Editing an antibody against Fusobacterium YoeB

A glutamate sits among lysines and an arginine in a loop of YoeB, a putative mRNA interferase from Fusobacterium. That loop belongs to the site addressed here by an antibody Fv.

The target sequence is: MDNYKWNPDGWREYLNWVAQNKINIVEKIINLIEDILKNGALKGIGKPERLKHTKNKILYSRRIDQYNRLIYGIEAETNKPYFISCIGHYKNLKEILKRVEDIELK

The starting heavy and light chains are: VH: EVKLQESGGGLVQPGGSMKLSCVASGFSISEYWLSWVRQSPEKGLEWVAEINNNPDVEATHYAESVKGKFIISRDDSKSRLYLQMNSLRAEDTGIYYCVLELQSPIPTVYWGQGTSVTVSS VL: DIQLTQSPAFMAASPGEKVTITCSVSSSVFSDDLHWYQQKSETSPKPWIYGASNLYSGVPVRFSGSGSGTSYSLTISSMEAEDAATYYCQQDLQRPETFGGGTKLEIK

Everything said here about structures and outcomes rests on computation, not measurement. Numbering is sequential along each chain, and residues marked heavy or light are the antibody's. Each candidate is built on the incumbent, the best design so far, and is compared with it. Its edits carry forward only if it becomes the new incumbent.

Problem 1. Is heavy p.Asn52Gly + light p.Leu93Ala predicted to bind the target worse?

Solution. Yes, far worse, and no reliable pose emerges. In the incumbent, heavy Asn52 only grazes target Glu49, while light Leu93 rests against target Ile45 and makes a backbone hydrogen bond with target Gly46. Alanine offers less hydrophobic surface and glycine can loosen a loop, so either edit could be responsible.

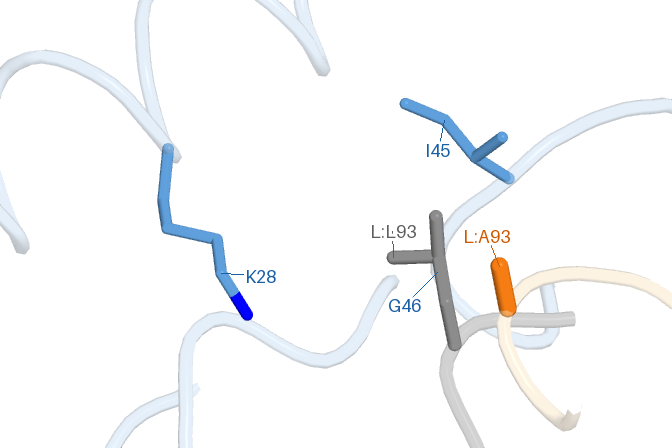
Light p.Leu93Ala near target Lys28, Ile45 and Gly46, with the old side chain gray, the new one orange and target residues blue. Throughout, dashed lines are the polar contacts of just the one model drawn; a bond that most other predictions lack is treated as absent in the text.

Problem 2. Does light p.Asp32Thr + light p.Arg95Phe favour predicted binding or disfavour it?

Solution. Neither, it seems. Light Asp32 hardly reaches target Asn24, whereas threonine contacts it and target Asp65, and hydrogen bonds to target Lys28 and the Ile64 backbone. Light Phe95 still lies against target Lys47 but loses arginine's salt bridge to target Glu49 and hydrogen bond to the Pro48 backbone. Gains and losses may cancel.

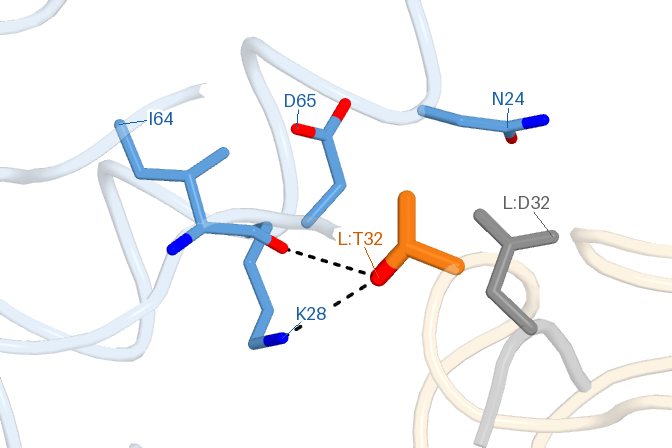
Light p.Asp32Thr with target Asn24, Lys28, Ile64 and Asp65.

Problem 3. Is heavy p.Asp56Ser + heavy p.Ser104Gly a stronger or weaker predicted binder than the incumbent?

Solution. Neither, about on par. Heavy Ser56 gives up a contact with target Leu93 but keeps the backbone hydrogen bond to target Lys52, which needs no particular side chain. Heavy position 104 only brushes target Gln66 and Tyr67 either way.

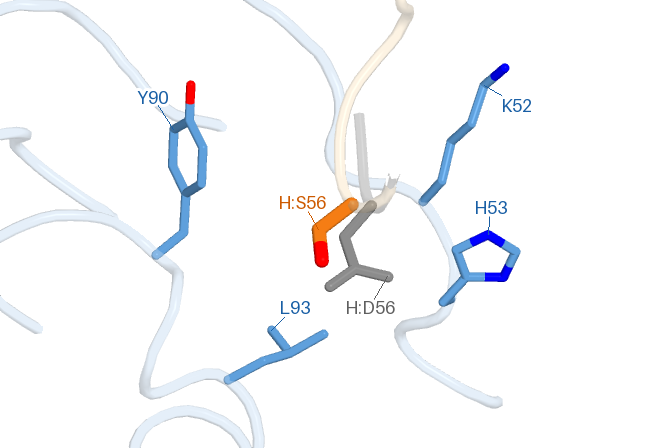
Heavy p.Asp56Ser with target Lys52, His53, Tyr90 and Leu93.

Problem 4. Is heavy p.Pro55Leu + heavy p.Ser104Thr worth pursuing for binding?

Solution. Yes, it is predicted to bind better and becomes the incumbent. In CDR-H2, proline's backbone hydrogen bond to target His53 gives way to leucine nestling against target Leu51, Ile71 and Lys91. Nearby, heavy Asn54 gains a hydrogen bond to target Ser61, and heavy Asp56 loses its bond to target Lys52. Heavy Thr104 remains peripheral, so the new hydrophobic contact is the likelier cause, though neither edit is tested alone.

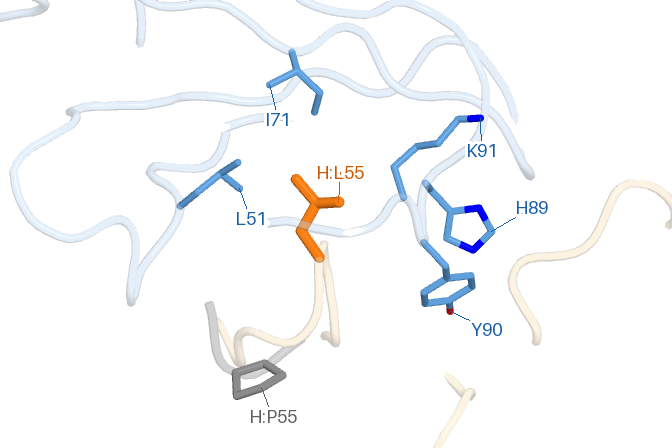
Heavy p.Pro55Leu near target Leu51, Ile71 and Lys91, with the old binder laid onto the new pose.

Problem 5. Is heavy p.Glu31Asp + light p.Ser31Thr expected to bind the target worse?

Solution. No, about equally. Both edits are conservative and lie at the margin. Heavy position 31 has no lasting contact before or after, and light Thr31 only just reaches target Asn24. Heavy Asn54 loses its bond to target Ser61 at no evident cost.

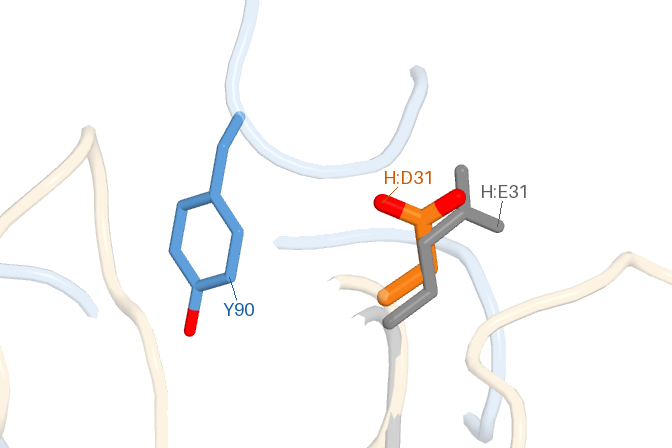
Heavy p.Glu31Asp with target Tyr90.

Problem 6. Does heavy p.Leu55Pro + light p.Asp33Ile favour predicted binding or disfavour it?

Solution. It disfavours it heavily, leaving no dependable pose. The edits remove the leucine that meets target Leu51 and Ile71, and the acid that pairs with target Lys28. The starting design docks with heavy Pro55, so suspicion falls especially on the uncharged light Ile33.

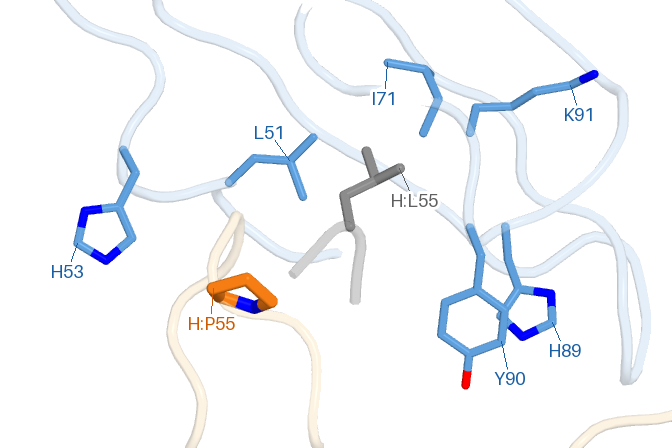
Heavy p.Leu55Pro laid onto the earlier pose, near target Leu51, His53, Ile71 and Lys91.

Problem 7. Is heavy p.Glu31Tyr + heavy p.Asn54His a stronger or weaker predicted binder than the incumbent?

Solution. Neither, roughly level. Neither new ring finds a steady partner, and asparagine's hydrogen bond to target Ser61 disappears. Heavy Leu55 leaves target Leu51 while heavy Trp33 meets target Lys47, a reshuffle with no apparent net gain.

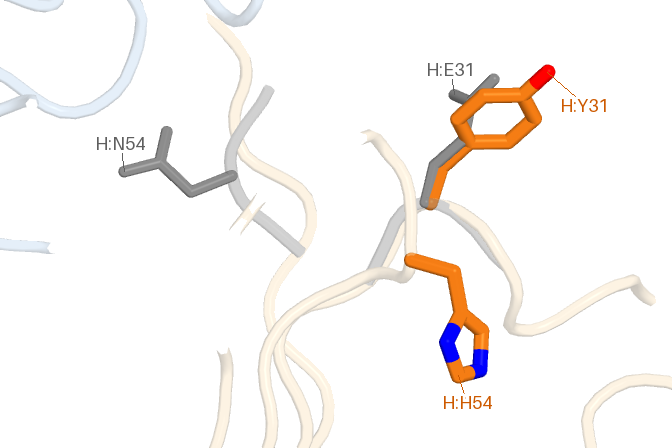
Heavy p.Glu31Tyr + heavy p.Asn54His, with no target residue near enough to draw.

Problem 8. Is heavy p.Pro105Ile + light p.Asp33Glu worth pursuing for binding?

Solution. No, it is predicted to bind far worse. Yet heavy Ile105 lies against target Tyr67 as proline does, and light Glu33 keeps the salt bridge to target Lys28 while adding one to Arg63. These contacts do not explain the drop. Losing proline's stiffness in CDR-H3 may matter, as may the loss of contacts in and beside CDR-H2.

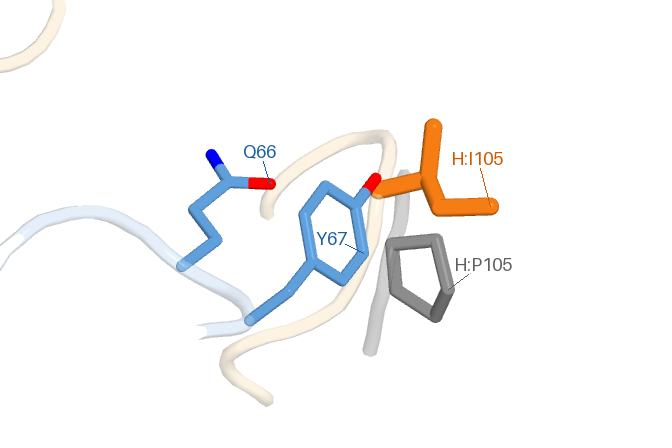
Heavy p.Pro105Ile with target Gln66 and Tyr67.

Problem 9. Is heavy p.Glu58Asp + heavy p.Thr104Ile predicted to bind the target worse?

Solution. Yes, worse. Either acid at heavy position 58 merely skims target Lys52. Heavy Ile104 reaches target His89, which threonine does not, but heavy Gln103 loses its own contact with that histidine. The larger side chain may be displacing a useful neighbour.

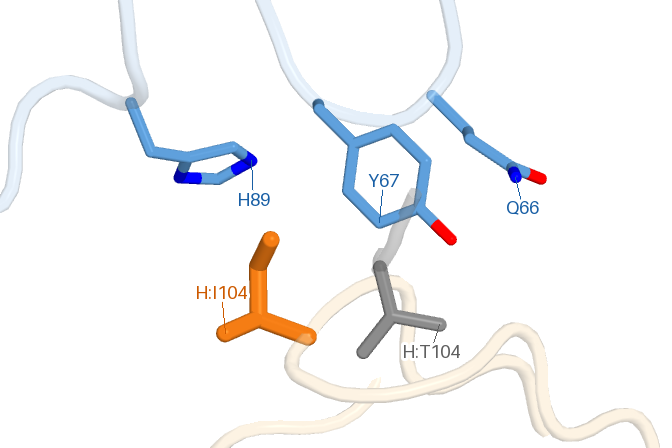
Heavy p.Thr104Ile with target Gln66, Tyr67 and His89.

Problem 10. Does light p.Asp92Thr + light p.Arg95Ser favour predicted binding or disfavour it?

Solution. Neither, it seems. CDR-L3 loses aspartate's salt bridge to target Arg63 and arginine's contacts with target Lys47, Pro48 and Glu49. Threonine only grazes target Lys47, and serine has no steady partner. The antibody docks differently, however, so the tie does not show that those contacts are idle in the incumbent.

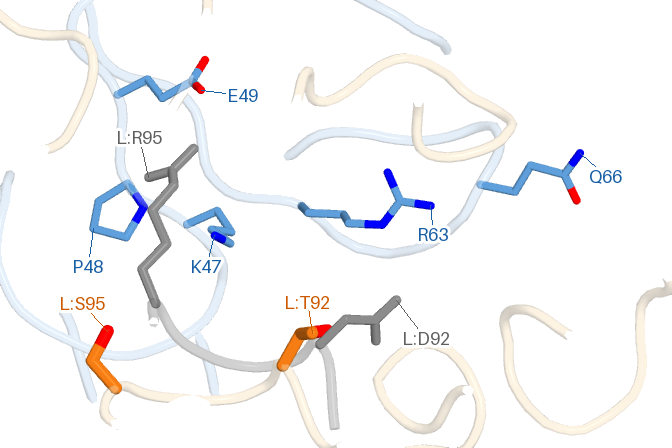
Light p.Asp92Thr + light p.Arg95Ser with target Lys47, Pro48, Glu49 and Arg63.

Problem 11. Is heavy p.Asn52Glu + light p.Asp33Glu a stronger or weaker predicted binder than the incumbent?

Solution. Much weaker, with no trustworthy pose. Heavy Asn52 sits by target Glu49, where another acid could be repelled. Light Glu33 keeps the charge that pairs with target Lys28 but lengthens its reach. Both positions have already changed in large losses, so blame cannot be assigned.

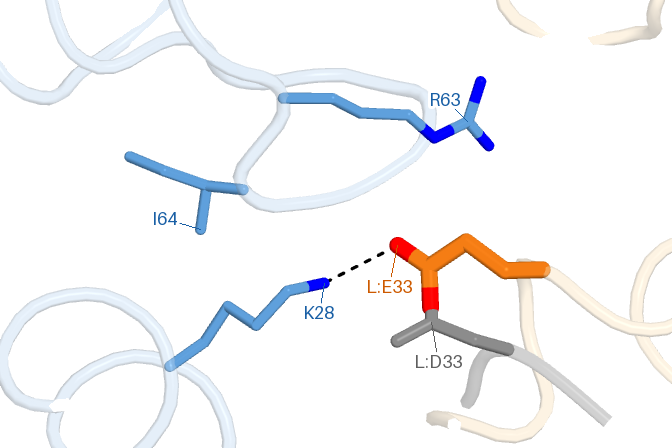
Light p.Asp33Glu with target Lys28, Arg63 and Ile64.

Problem 12. Is heavy p.Pro105Ile + light p.Leu93Arg worth pursuing for binding?

Solution. No, predicted binding is far worse and the pose is unresolved. Proline is again taken from beside target Tyr67. Arginine replaces the leucine against target Ile45, bringing positive charge near target Lys28. As with alanine, losing leucine's hydrophobic fit is a plausible but unisolated cause.

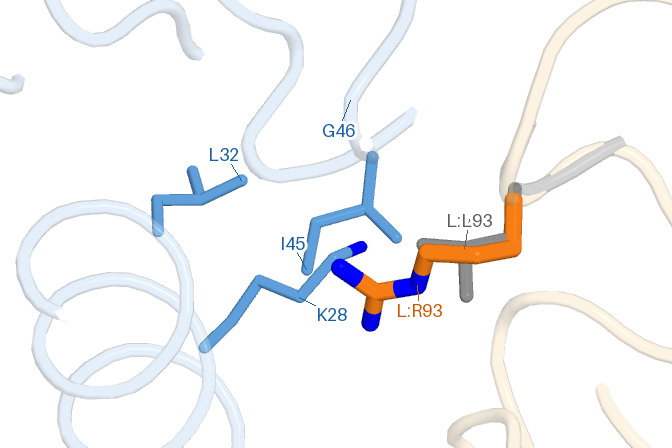
Light p.Leu93Arg laid onto the earlier pose, near target Lys28, Leu32, Ile45 and Gly46.

Problem 13. Is light p.Phe30Leu + light p.Asp33Arg expected to bind the target worse?

Solution. Yes, far worse, without a credible pose. In the incumbent, light Phe30 lies along a target helix at Glu27, Lys28 and Asn31, and light Asp33 pairs with that same lysine. A smaller hydrophobic side chain and a reversed charge probably undermine this CDR-L1 grip.

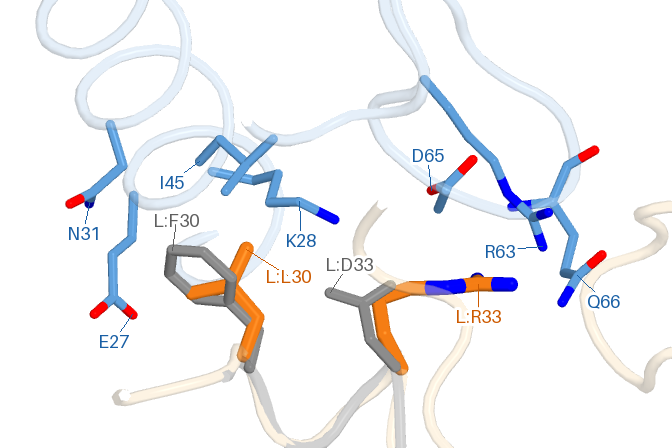
Light p.Phe30Leu + light p.Asp33Arg laid onto the earlier pose, near target Glu27, Lys28, Asn31 and Arg63.

Problem 14. Does heavy p.Asp56Phe + heavy p.Glu58Val favour predicted binding or disfavour it?

Solution. It favours it, and this candidate becomes the incumbent. Heavy Asp56 has no steady contact by this stage, whereas phenylalanine settles against target Glu49, Arg50, Leu51 and Tyr90. Heavy Val58 drops glutamate's faint contact with target Lys52. The pose shifts: heavy Leu55 leaves target Leu51 and bonds backbone to backbone with target Lys52, and heavy Glu50 pairs with target Lys47. The ring probably supplies surface that aspartate and serine lack, though valine may contribute too.

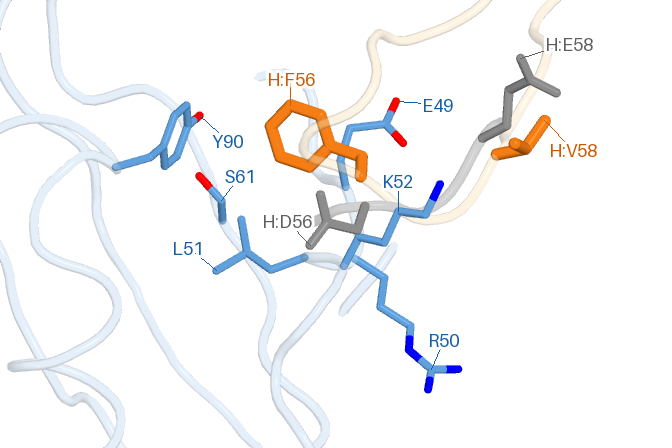
Heavy p.Asp56Phe + heavy p.Glu58Val with target Glu49, Arg50, Leu51, Lys52 and Tyr90.

Problem 15. Is light p.Asp32Lys + light p.Arg95Trp a stronger or weaker predicted binder than the incumbent?

Solution. Stronger, and it takes over as incumbent. Light Asp32 sits uncomfortably close to target Asp65, and lysine turns that repulsion into a salt bridge. Light Trp95 gives up arginine's salt bridge to target Glu49 but covers target Lys47 and Pro48. Heavy Trp33 now hydrogen bonds to target Glu49, and heavy Glu101 pairs with target Arg63. The earlier threonine and phenylalanine only tied, suggesting that the positive charge, the larger ring or both matter, although the pose has since shifted.

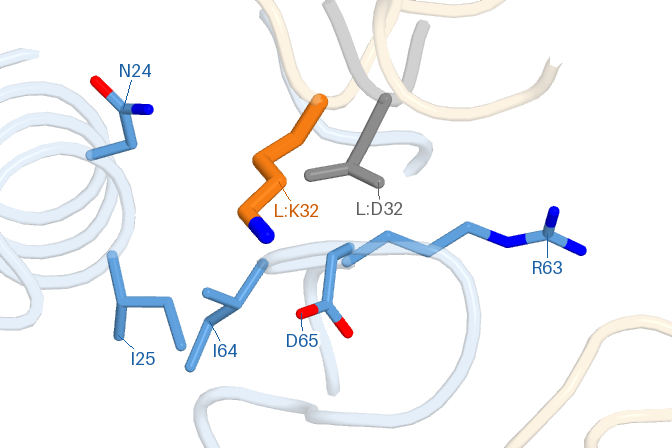
Light p.Asp32Lys with target Asn24, Arg63, Ile64 and Asp65.

Problem 16. Is heavy p.Asn52Tyr + light p.Ser31Val worth pursuing for binding?

Solution. No, it is predicted to bind far worse. Tyrosine retains the hydrogen bond that heavy Asn52 now makes to target Glu49, but its bulk may crowd the site: heavy Trp33 and Phe56 lose their contacts with that glutamate, and heavy Leu55 its bond to target Lys52. Light Val31 touches target Asn24 but cannot keep serine's hydrogen bond to it.

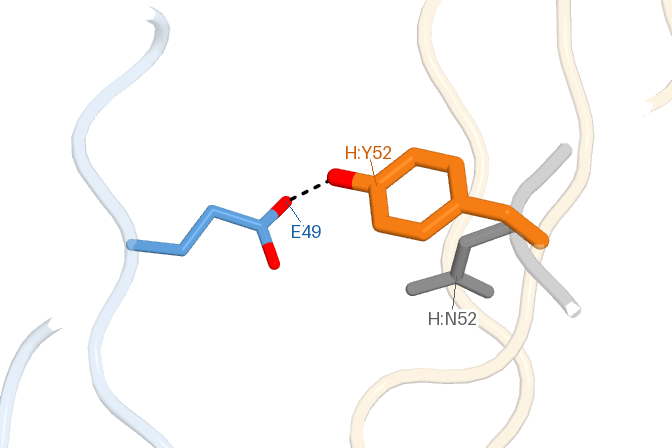
Heavy p.Asn52Tyr with target Glu49.

Problem 17. Is heavy p.Glu101Gly + light p.Tyr50Thr predicted to bind the target worse?

Solution. Yes, worse. Glycine removes the CDR-H3 salt bridge to target Arg63, the most direct explanation. Light position 50, in the framework, only skims target Gln66 either way, but may support its neighbours: light Asp92 loses a hydrogen bond to that glutamine, and light Trp95 leaves target Pro48.

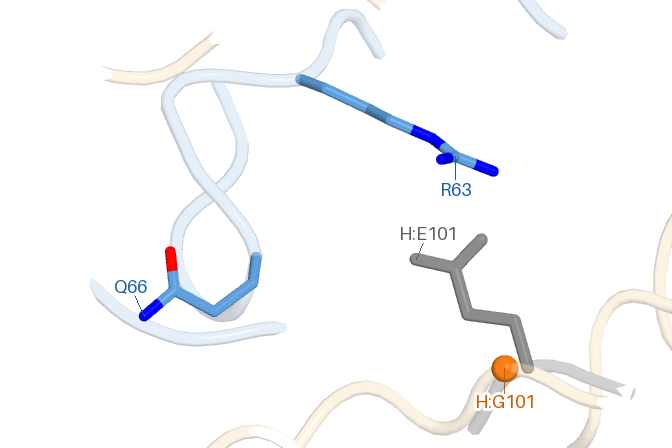
Heavy p.Glu101Gly with target Arg63 and Gln66.

The best design overall is candidate 15, predicted to bind far better than the start, with a confidently modelled interface. It carries heavy p.Pro55Leu + p.Asp56Phe + p.Glu58Val + p.Ser104Thr and light p.Asp32Lys + p.Arg95Trp.

Its sequences are: VH: EVKLQESGGGLVQPGGSMKLSCVASGFSISEYWLSWVRQSPEKGLEWVAEINNNLFVVATHYAESVKGKFIISRDDSKSRLYLQMNSLRAEDTGIYYCVLELQTPIPTVYWGQGTSVTVSS VL: DIQLTQSPAFMAASPGEKVTITCSVSSSVFSKDLHWYQQKSETSPKPWIYGASNLYSGVPVRFSGSGSGTSYSLTISSMEAEDAATYYCQQDLQWPETFGGGTKLEIK

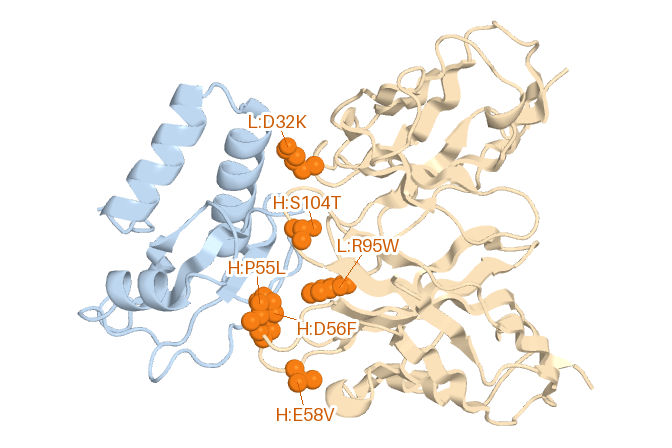
The whole final complex, target pale blue and binder pale orange, with side chains that differ from the start as orange spheres.

The predictions favour large hydrophobic side chains along the target's glutamate loop and beside it: heavy Leu55 at target Tyr90, heavy Phe56 across target Glu49 to Leu51, light Leu93 at target Ile45, and light Trp95 over target Lys47 and Pro48. Target Glu49 takes hydrogen bonds from heavy Trp33 and the compact heavy Asn52. Light Phe30 covers the target helix, while heavy Gln103 and Pro105 meet target Tyr67.

They also favour matched charges: light Asp33 for target Lys28, heavy Glu50 and light Glu97 for target Lys47, heavy Glu101 for target Arg63, and light Lys32 for target Asp65.

Since every edit came in a pair, the cautions are inferences. The predictions argue against an acid facing target Asp65, against stripping the charge from heavy Glu101, and against replacing heavy Asn52, heavy Pro105, light Leu93 or light Asp33, the last even with glutamate.